Nanobody mutations against a VRR-NUC domain-containing protein

Target, a VRR-NUC domain-containing protein from the Parcubacteria group: MEKDYGWSRGEESEEKVCQVLEELKTEGKIKNFGRNLKFYQEDLSGRDVLITTNNDKVIWLQIKSSLNPIEKEKYRRKGIHYLGGVREKTPEEIKKEILGFLATEKQKN

Starting nanobody, numbered sequentially along the chain: QVQLVESGGGLVQPGGSLRLSCAASRSLLDFVAVGWYRQAPGKERESVASHVPEGITNYADSVKGRFTISRDNAKNTVYLQMNSLKPEDTAVYYCTTVDLSTFQESWGQGTQVTVSS

Co-folded model of the target and the binder:
């Protein structure tokens, strides 16, 4: 039996989304993104990734391999963008959703 | 590049209070995090307190209820109010920032806090 070298469904989903974020950064659609930042404790967030936008806004992203409507609503109430069902999404679908989050944040006053 | 200058350290008796200040050379709005680390002799640096976007503050368990981080964006200054000081709080305290665009960490030179009778 082959052993998983520490990968989990969450880690695979996070990596998939970060590859899309790297493309967006290279394309100039976001300023930067980061995960595993030292200044956060896991329990404070449900905040897997930080995105900084080109207009210096911060977007927090929660990434889940599966879709859970109850969790989606929980994070919406906290102002965290929920990106669920990542296991079943193509990179283009993920990109479209992230661009949607960016558009929503750009429109806020 | 940011310059961070700490002040307010010193010698204090157990149970005493100190207020540390950190003056930044740039707007605090340029950072996704500002905070304080400390390093006691022979130990690794540890996070003491941090202030991050959305008004979230984090504290080490050993200082909760005794220390308070705050900021004054108009003065580009971060504060650490330290109450009920104990000998184990003796350390060099460093102001830190994390750049919003690059996530690069910047550190001040530190200010010594000594709690001793």
């Amino acid at each position: 039996m082959e052993k998983d070298y520490g990968w989990s469904r969450g880690e695979e989903s996070e990596e998939k989304v970060c590859q899309v974020l790297e493309e967006l950064k290279t394309e100039g659609k976001i300023k930067n993104f980061g995960r595993n930042l030292k200044f956060y404790q896991e329990d404070l967030s449900g905040r897997d990734v930080l995105i900084t936008t080109n207009n210096d806004k911060v977007i927090w992203l929660q990434i889940k391999s599966s879709l859970n409507p109850i969790e989606k609503e929980k994070y919406r109430r906290k102002g965290i963008h929920y990106l669920g069902g990542v296991r079943e999404k193509t990179p283009e679908e993920i990109k479209k959703e992230i661009l949607g989050f960016l558009a929503t944040e750009k429109q806020k006053n | 590049q940011v310059q961070l200058v700490e002040s307010g350290g010193g010698l204090v008796q157990p149970g005493g209070s100190l207020r540390l200040s950190c003056a930044a050379s740039r707007s605090l709005l340029d950072f996704v995090a500002v905070g304080w680390y400390r390093q006691a002799p022979g130990k690794e640096r540890e996070s003491v307190a941090s202030h991050v976007p959305e008004g979230i503050t984090n504290y080490a368990d050993s200082v909760k209820g005794r220390f308070t981080i705050s900021r004054d964006n108009a003065k580009n200054t971060v504060y650490l109010q330290m109450n009920s000081l104990k000998p184990e709080d003796t350390a060099v305290y460093y102001c830190t920032t994390v750049d919003l665009s690059t996530f690069q960490e910047s550190w001040g030179q530190g200010t010594q806090v000594t709690v001793s009778s």

All structures and outcomes here are computed predictions, and none has been confirmed by experiment.

1. The predicted binding outcome for S101N in the nanobody's CDR3, compared with the starting design, is a loss. Neither version settles into a reliable pose on the target, so there are no contacts to explain the difference. The starting sequence remains the baseline, the best design so far.

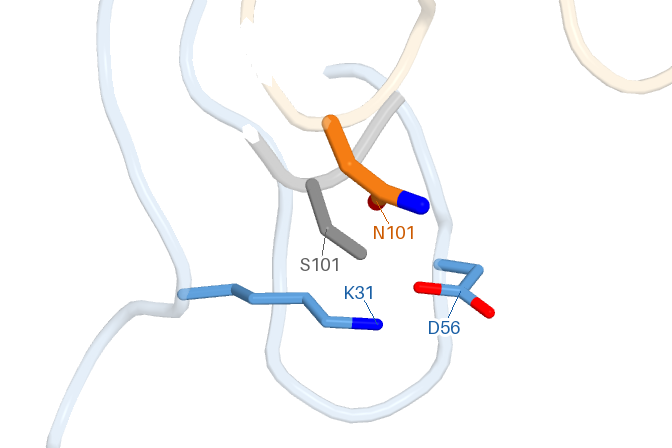
S101N near target K31 and D56, with the old side chain in gray, the new one in orange and target residues in blue. Here and below, any dashes link polar atoms that lie close in one sampled model; the description keeps to bonds found in a majority of the models.

2. On this prediction, A33Y in CDR1, P53L in CDR2 and F103S in CDR3 would together make binding weaker. The placement on the target is still uncertain, and no single mutation can be blamed. All three are dropped.

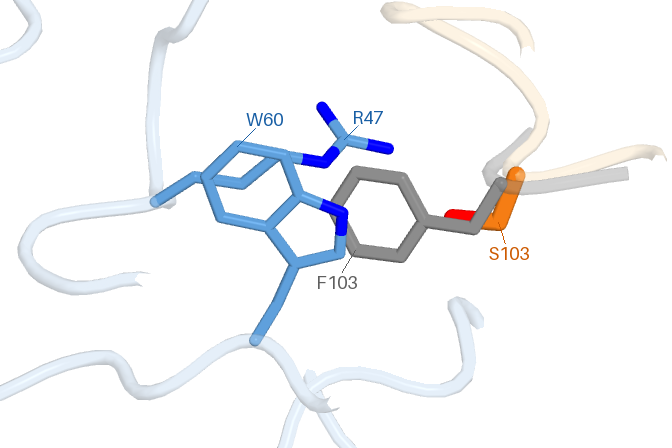
F103S near target R47 and W60, with the old binder laid onto the new pose.

3. Here's the takeaway for L100Y in CDR3: predicted binding improves. A well-defined pose now appears. Y100 packs against target T52 and D56, hydrogen bonds to T52 through its own backbone, and bonds to the backbone of target T53 and K57. Tyrosine probably suits this spot because it combines a flat packing surface with a hydroxyl that can reach backbone groups, which leucine lacks. This becomes the baseline.

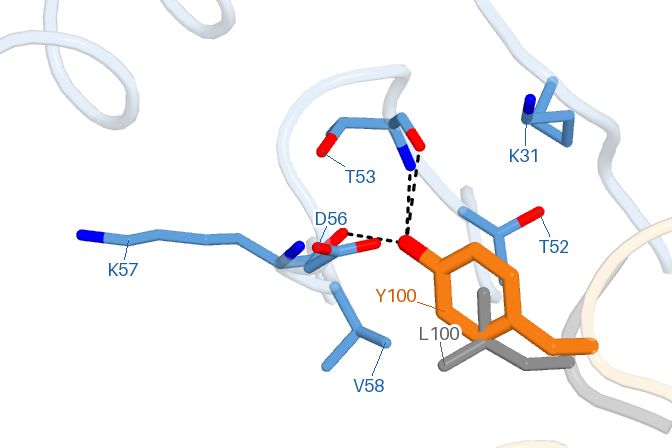
L100Y with target K31, T52, T53, D56, K57 and V58.

4. P53K in CDR2 probably gives a better binder, as modelled. The proline lay against target V58 and W60, with a backbone hydrogen bond to W60, whereas the lysine lies along target D56 and V58. Its neighbors adjust too: binder V32 trades target L50 for T52, binder E54 reaches target V58, and binder I56 meets target W60. A positive charge near an aspartate is plausibly helpful, but no salt bridge appears in this design, and the loop's repositioning may matter as much. K53 is kept.

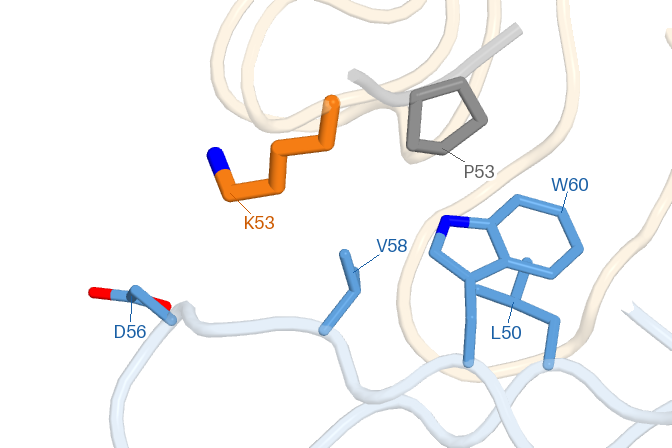
P53K with target L50, D56, V58 and W60.

5. For V34M in CDR1, the predicted binding outcome against the baseline is a wash. The valine has no consistent contact, and the longer methionine only grazes target F39. Framework residue S47 also picks up target Q41, but these additions seem too marginal to matter. The baseline keeps V34.

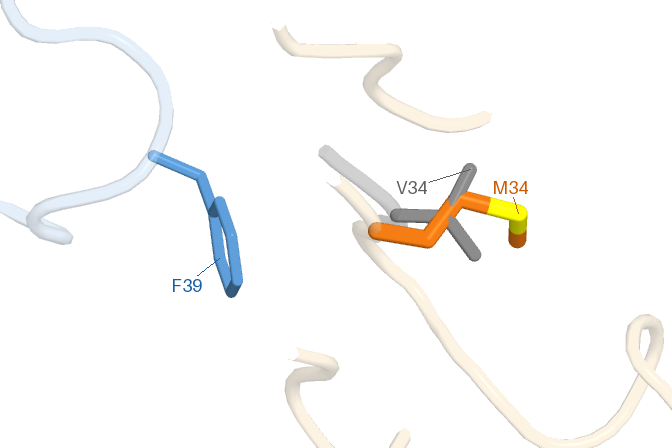
V34M beside target F39.

6. On this prediction, T97L, S101D and F103N, all in CDR3, would make binding much weaker. In the baseline, F103 covers the target strand at N32, F33 and G34, along with T52, while S101 rests on target K31 and makes a backbone hydrogen bond to N32. T97 has no regular partner. The mutant has no dependable pose. Replacing a broad hydrophobic ring with a small amide is a reasonable suspect, though it isn't tested alone. None is kept.

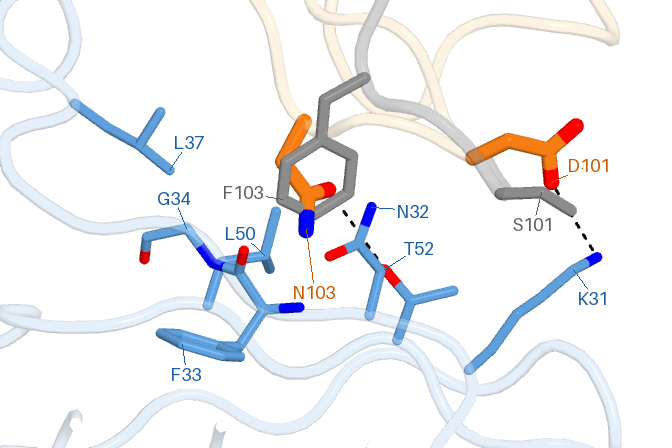
F103N and S101D with target K31, N32, F33, G34, L37, L50 and T52.

7. The takeaway for A33P and G35K in CDR1, plus S101W, is that predicted binding deteriorates sharply. Binder A33 only brushed target F39, G35 had no lasting contact, and S101 sat by target K31 and N32. Now the pose can't be pinned down. Proline restricts the backbone, and the other two mutations add considerable bulk, so any of them could disturb the loops. The baseline stands.

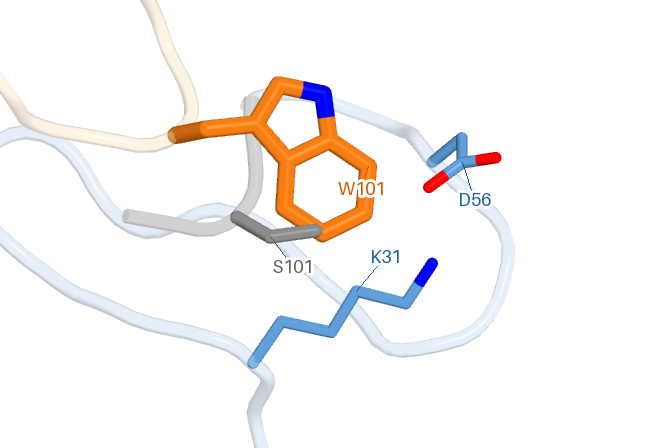
S101W near target K31 and D56.

8. E54Y in CDR2 with T96S, V98D and S101T in CDR3 probably makes a far worse binder, going by the model. Binder E54 packed against target V58, and both T96 and V98 against target F39, but no reliable pose survives. An aspartate would be a poor partner for that phenylalanine, although four simultaneous mutations leave the cause open. The set is discarded.

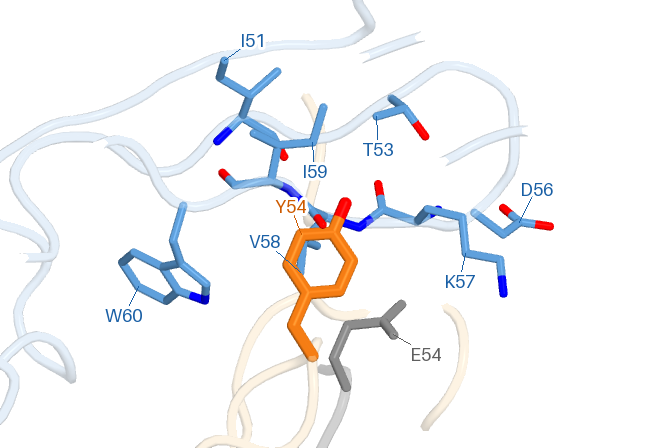
E54Y laid onto the earlier design's pose, with target I51, T53 and D56 through W60.

9. The predicted outcome for V32A in CDR1, E54G in CDR2 and E105P in CDR3 is a large loss of binding relative to the baseline. Binder V32 had leaned on target T52 and E54 on target V58, while E105 had no stable partner. The mutant's placement is uncertain. Lost packing or a proline-imposed change in CDR3's shape could be responsible, and this design can't separate them. The baseline is unchanged.

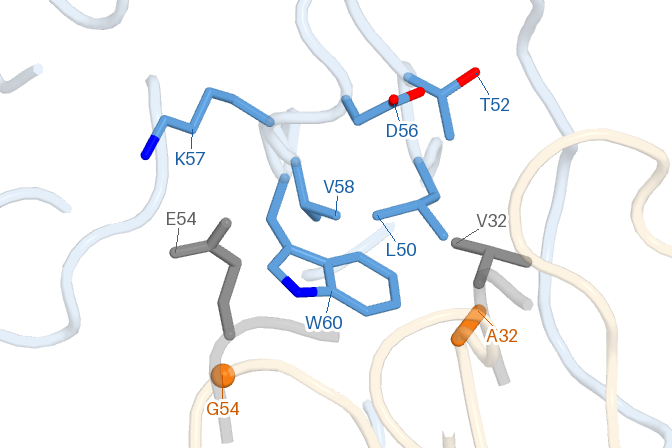
V32A and E54G with target L50, T52, D56, K57, V58 and W60.

10. On this prediction, V32A with F103M and Q104F in CDR3 would make binding stronger. M103 retains the phenylalanine's contacts with target N32, F33 and G34 but exchanges T52 for L50, a natural partner for a flexible hydrophobic chain. Binder position 32 shifts from target T52 to V58, and position 104 has no persistent contact either way. Binder K53 now forms a salt bridge with target D56, V52 gains target V58, and E54 gains target K57. Meanwhile binder I56 leaves target R47, and S101 leaves target K31. The interface seems to reseat, with the credit belonging to the set. All three enter the baseline, so V32A is tolerable in this company.

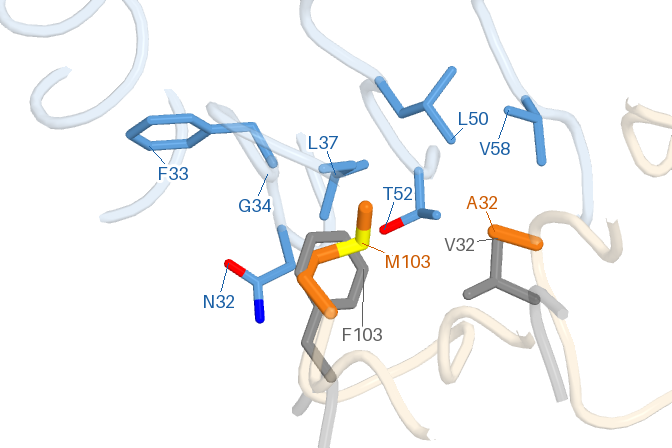
F103M and V32A with target N32, F33, G34, L37, L50, T52 and V58.

11. Here's the takeaway for E105Y: predicted binding falls steeply. In the current baseline, E105 packs against target L37 and K38 and hydrogen bonds to the K38 backbone. With tyrosine there is no trustworthy pose. This mutation stands alone, so it does point to position 105. A bulky neutral ring probably can't reproduce glutamate's fit against this target loop. E105 stays.

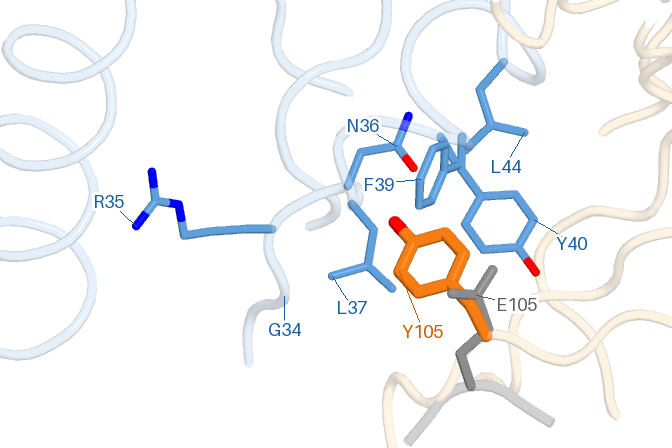
E105Y with target G34, R35, N36, L37, F39, Y40 and L44.

12. A33N with V98I and E105R is probably a much worse binder, by this calculation. Binder A33 had only skimmed target L50, V98 rested on target L37, and E105 held L37 and K38. The pose again becomes unreliable. Arginine can't accept a backbone hydrogen bond as glutamate can, and it brings positive charge near a lysine. That fits design 11, but the other mutations may contribute. Nothing carries forward.

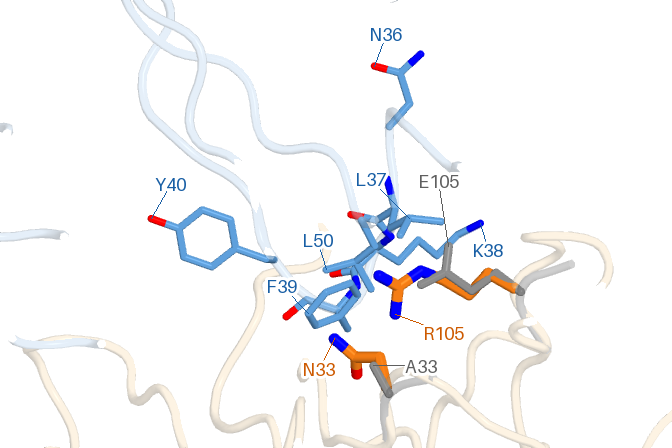
E105R and A33N laid onto the earlier design's pose, with target N36 through Y40 and L50.

13. For V52M in CDR2 with T96V and T102S in CDR3, the predicted binding outcome is a heavy loss against the baseline. Binder V52 was seated on target V58 and W60, while T96 and T102 made only glancing contact with target F39 and N32, respectively. No convincing pose remains. Methionine may be too long for the valine's seat, though the group leaves that unproven. The baseline holds.

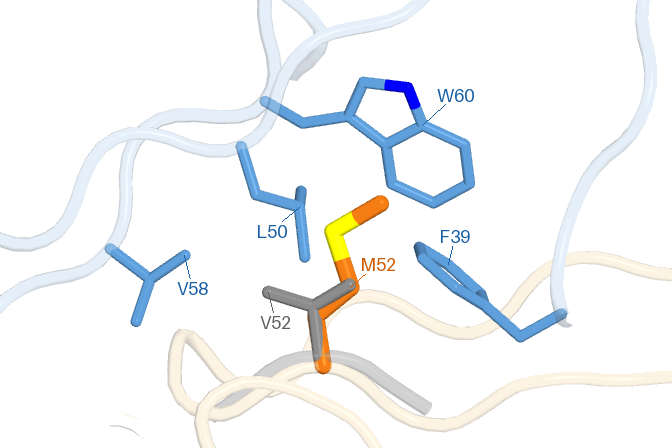
V52M laid onto the earlier design's pose, with target F39, L50, V58 and W60.

14. On this prediction, V34M in the current baseline would make binding essentially no different. Neither side chain keeps a contact with the target, which fits the neutral result in design 5. It isn't adopted here.

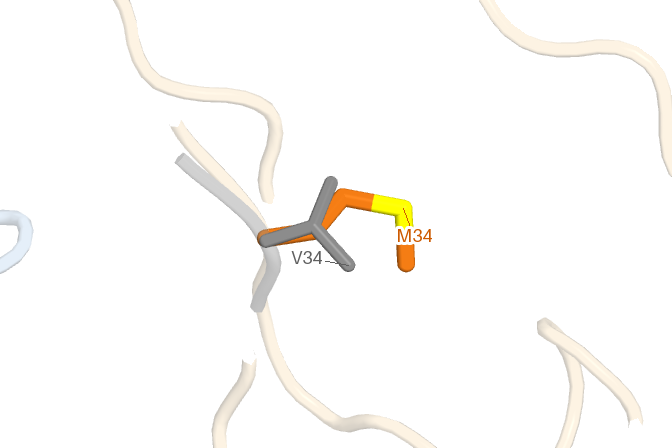
V34M, with no target residue close enough to be drawn.

15. The takeaway for S101N in this background is that predicted binding holds steady. Serine and asparagine both hydrogen bond to target N32 through their own backbone, so the side chain swap probably has little to disturb. The same mutation lost in design 1, before there was a defined pose, a reminder that effects depend on context. S101 stays.

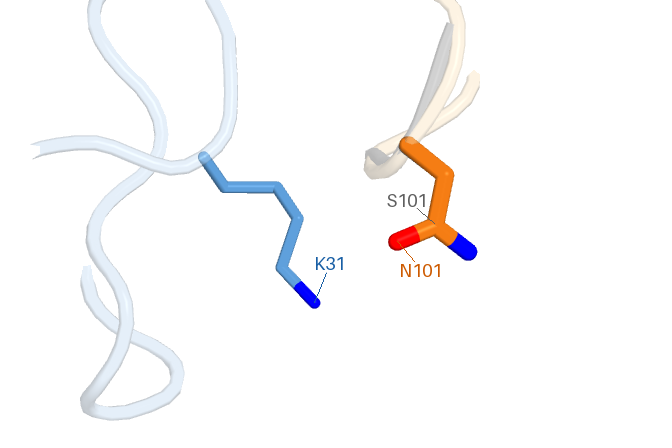
S101N beside target K31.

16. I56T and N58R in CDR2 with T96R and S101K in CDR3 probably give a far poorer binder in the model. Binder I56 had packed against target W60 and G79, and N58 against W60. T96 grazed target F39, and S101 had its backbone bond to target N32. The mutant finds no clear pose. It reduces hydrophobic cover on W60 and adds three positive charges against a lysine-rich target, either of which could hurt. All are dropped.

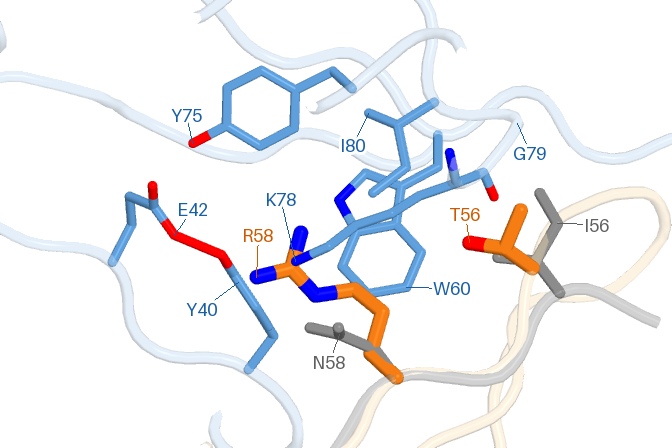
N58R and I56T laid onto the earlier design's pose, with target Y40, E42, W60, Y75, K78, G79 and I80.

17. The predicted binding outcome for S50R and E54I in CDR2 with Y100E is a large loss relative to the baseline. Y100 had packed against target T52, D56 and V58, with hydrogen bonds to T52 and the backbone of T53, D56 and K57. Binder E54 lay on target K57 and V58, bonding to the V58 backbone, and S50 lightly touched target F39 and W60. The pose is no longer dependable. Given design 3, losing the tyrosine is the leading suspect, especially with an acid placed near target D56, but it isn't isolated. The baseline remains.

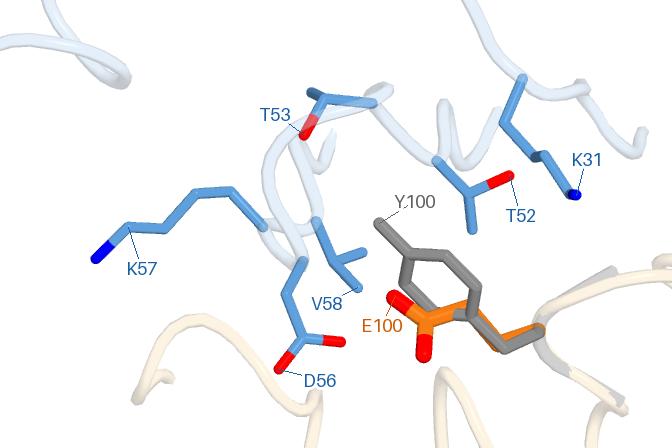
Y100E laid onto the earlier design's pose, with target K31, T52, T53, D56, K57 and V58.

18. On this prediction, V34M with E54G, G55F and T57P in CDR2 would make binding stronger. F55 packs against target W60 and G79, which the glycine didn't engage, while binder I56 gives up both and N58 leaves W60. G54 loses the glutamate's contacts with target K57 and V58, and binder V52 gains target L50. M34 just brushes target Y40, and position 57 still has no regular partner. An aromatic ring against the tryptophan is a plausible source of the gain, perhaps with glycine and proline reshaping the loop to present it. Only V34M has been tried alone, to little effect. All four join the baseline.

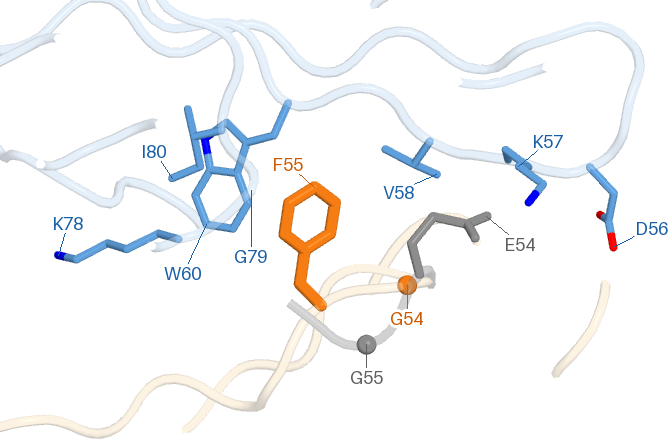
E54G and G55F with target D56, K57, V58, W60, K78, G79 and I80.

19. Here's the takeaway for V98L in CDR3: predicted binding is about the same. Valine packs against target Y40, and leucine keeps that contact while also reaching target L37. Either aliphatic side chain seems adequate, and the extra reach brings no clear benefit. V98 stays.

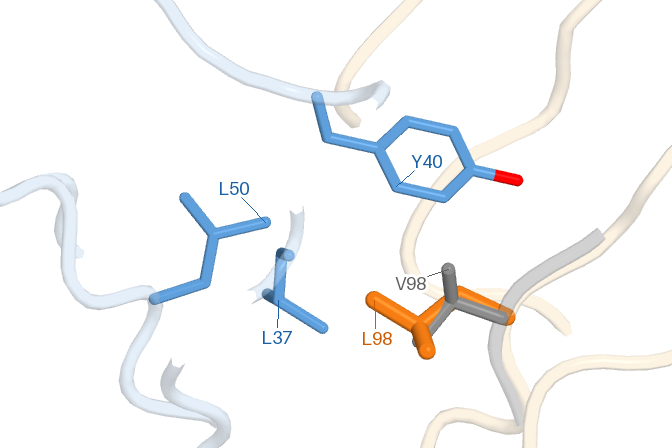
V98L with target L37, Y40 and L50.

The best overall is design 18, which has a confidently modelled interface and is predicted to bind far better than the start. It carries V32A, V34M, P53K, E54G, G55F, T57P, L100Y, F103M and Q104F.

Final sequence: QVQLVESGGGLVQPGGSLRLSCAASRSLLDFAAMGWYRQAPGKERESVASHVKGFIPNYADSVKGRFTISRDNAKNTVYLQMNSLKPEDTAVYYCTTVDYSTMFESWGQGTQVTVSS

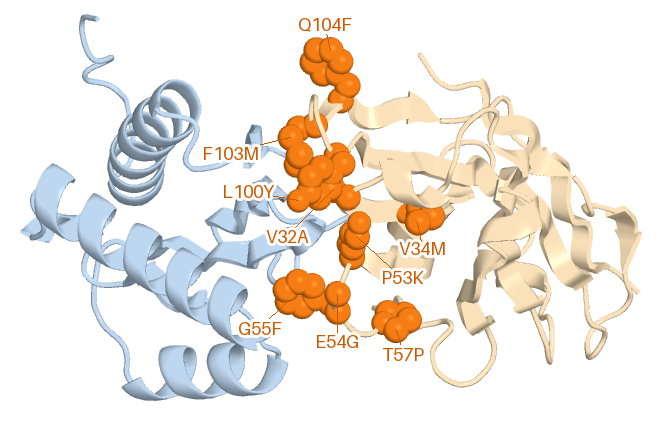
The whole final complex, with the target in pale blue, the binder in pale orange and side chains that differ from the start as orange spheres.

The predictions favor a binder that covers the target's strands with CDR2 and CDR3. The clearest preference is tyrosine at binder position 100, packing among target K31, T52 and D56 through V58 while hydrogen bonding to the target backbone. Lysine at 53 also helps on its own, and ends up in a salt bridge with target D56. Around these, the model favors hydrophobic packing, though the evidence comes from grouped mutations: compact V52 against target Y40, L50, V58 and W60, aromatic F55 against W60 and G79, and flexible M103 along N32 to G34.

At the target's loop, binder A33, S50 and V98 meet Y40, with valine or leucine acceptable at 98. Binder S47 hydrogen bonds to the backbone of target F39, and N58 to target E42. Glutamate is favored at 105, where it finishes against target L37. Binder positions 101 and 102 hold target N32 through their backbones, and serine or asparagine serves at 101 once the pose is established.

The predictions argue most directly against tyrosine at 105. More tentatively, they discourage proline or arginine there, an acid at 98 or 100, a small polar residue at 103, a longer side chain at 52, and several added positive charges at once.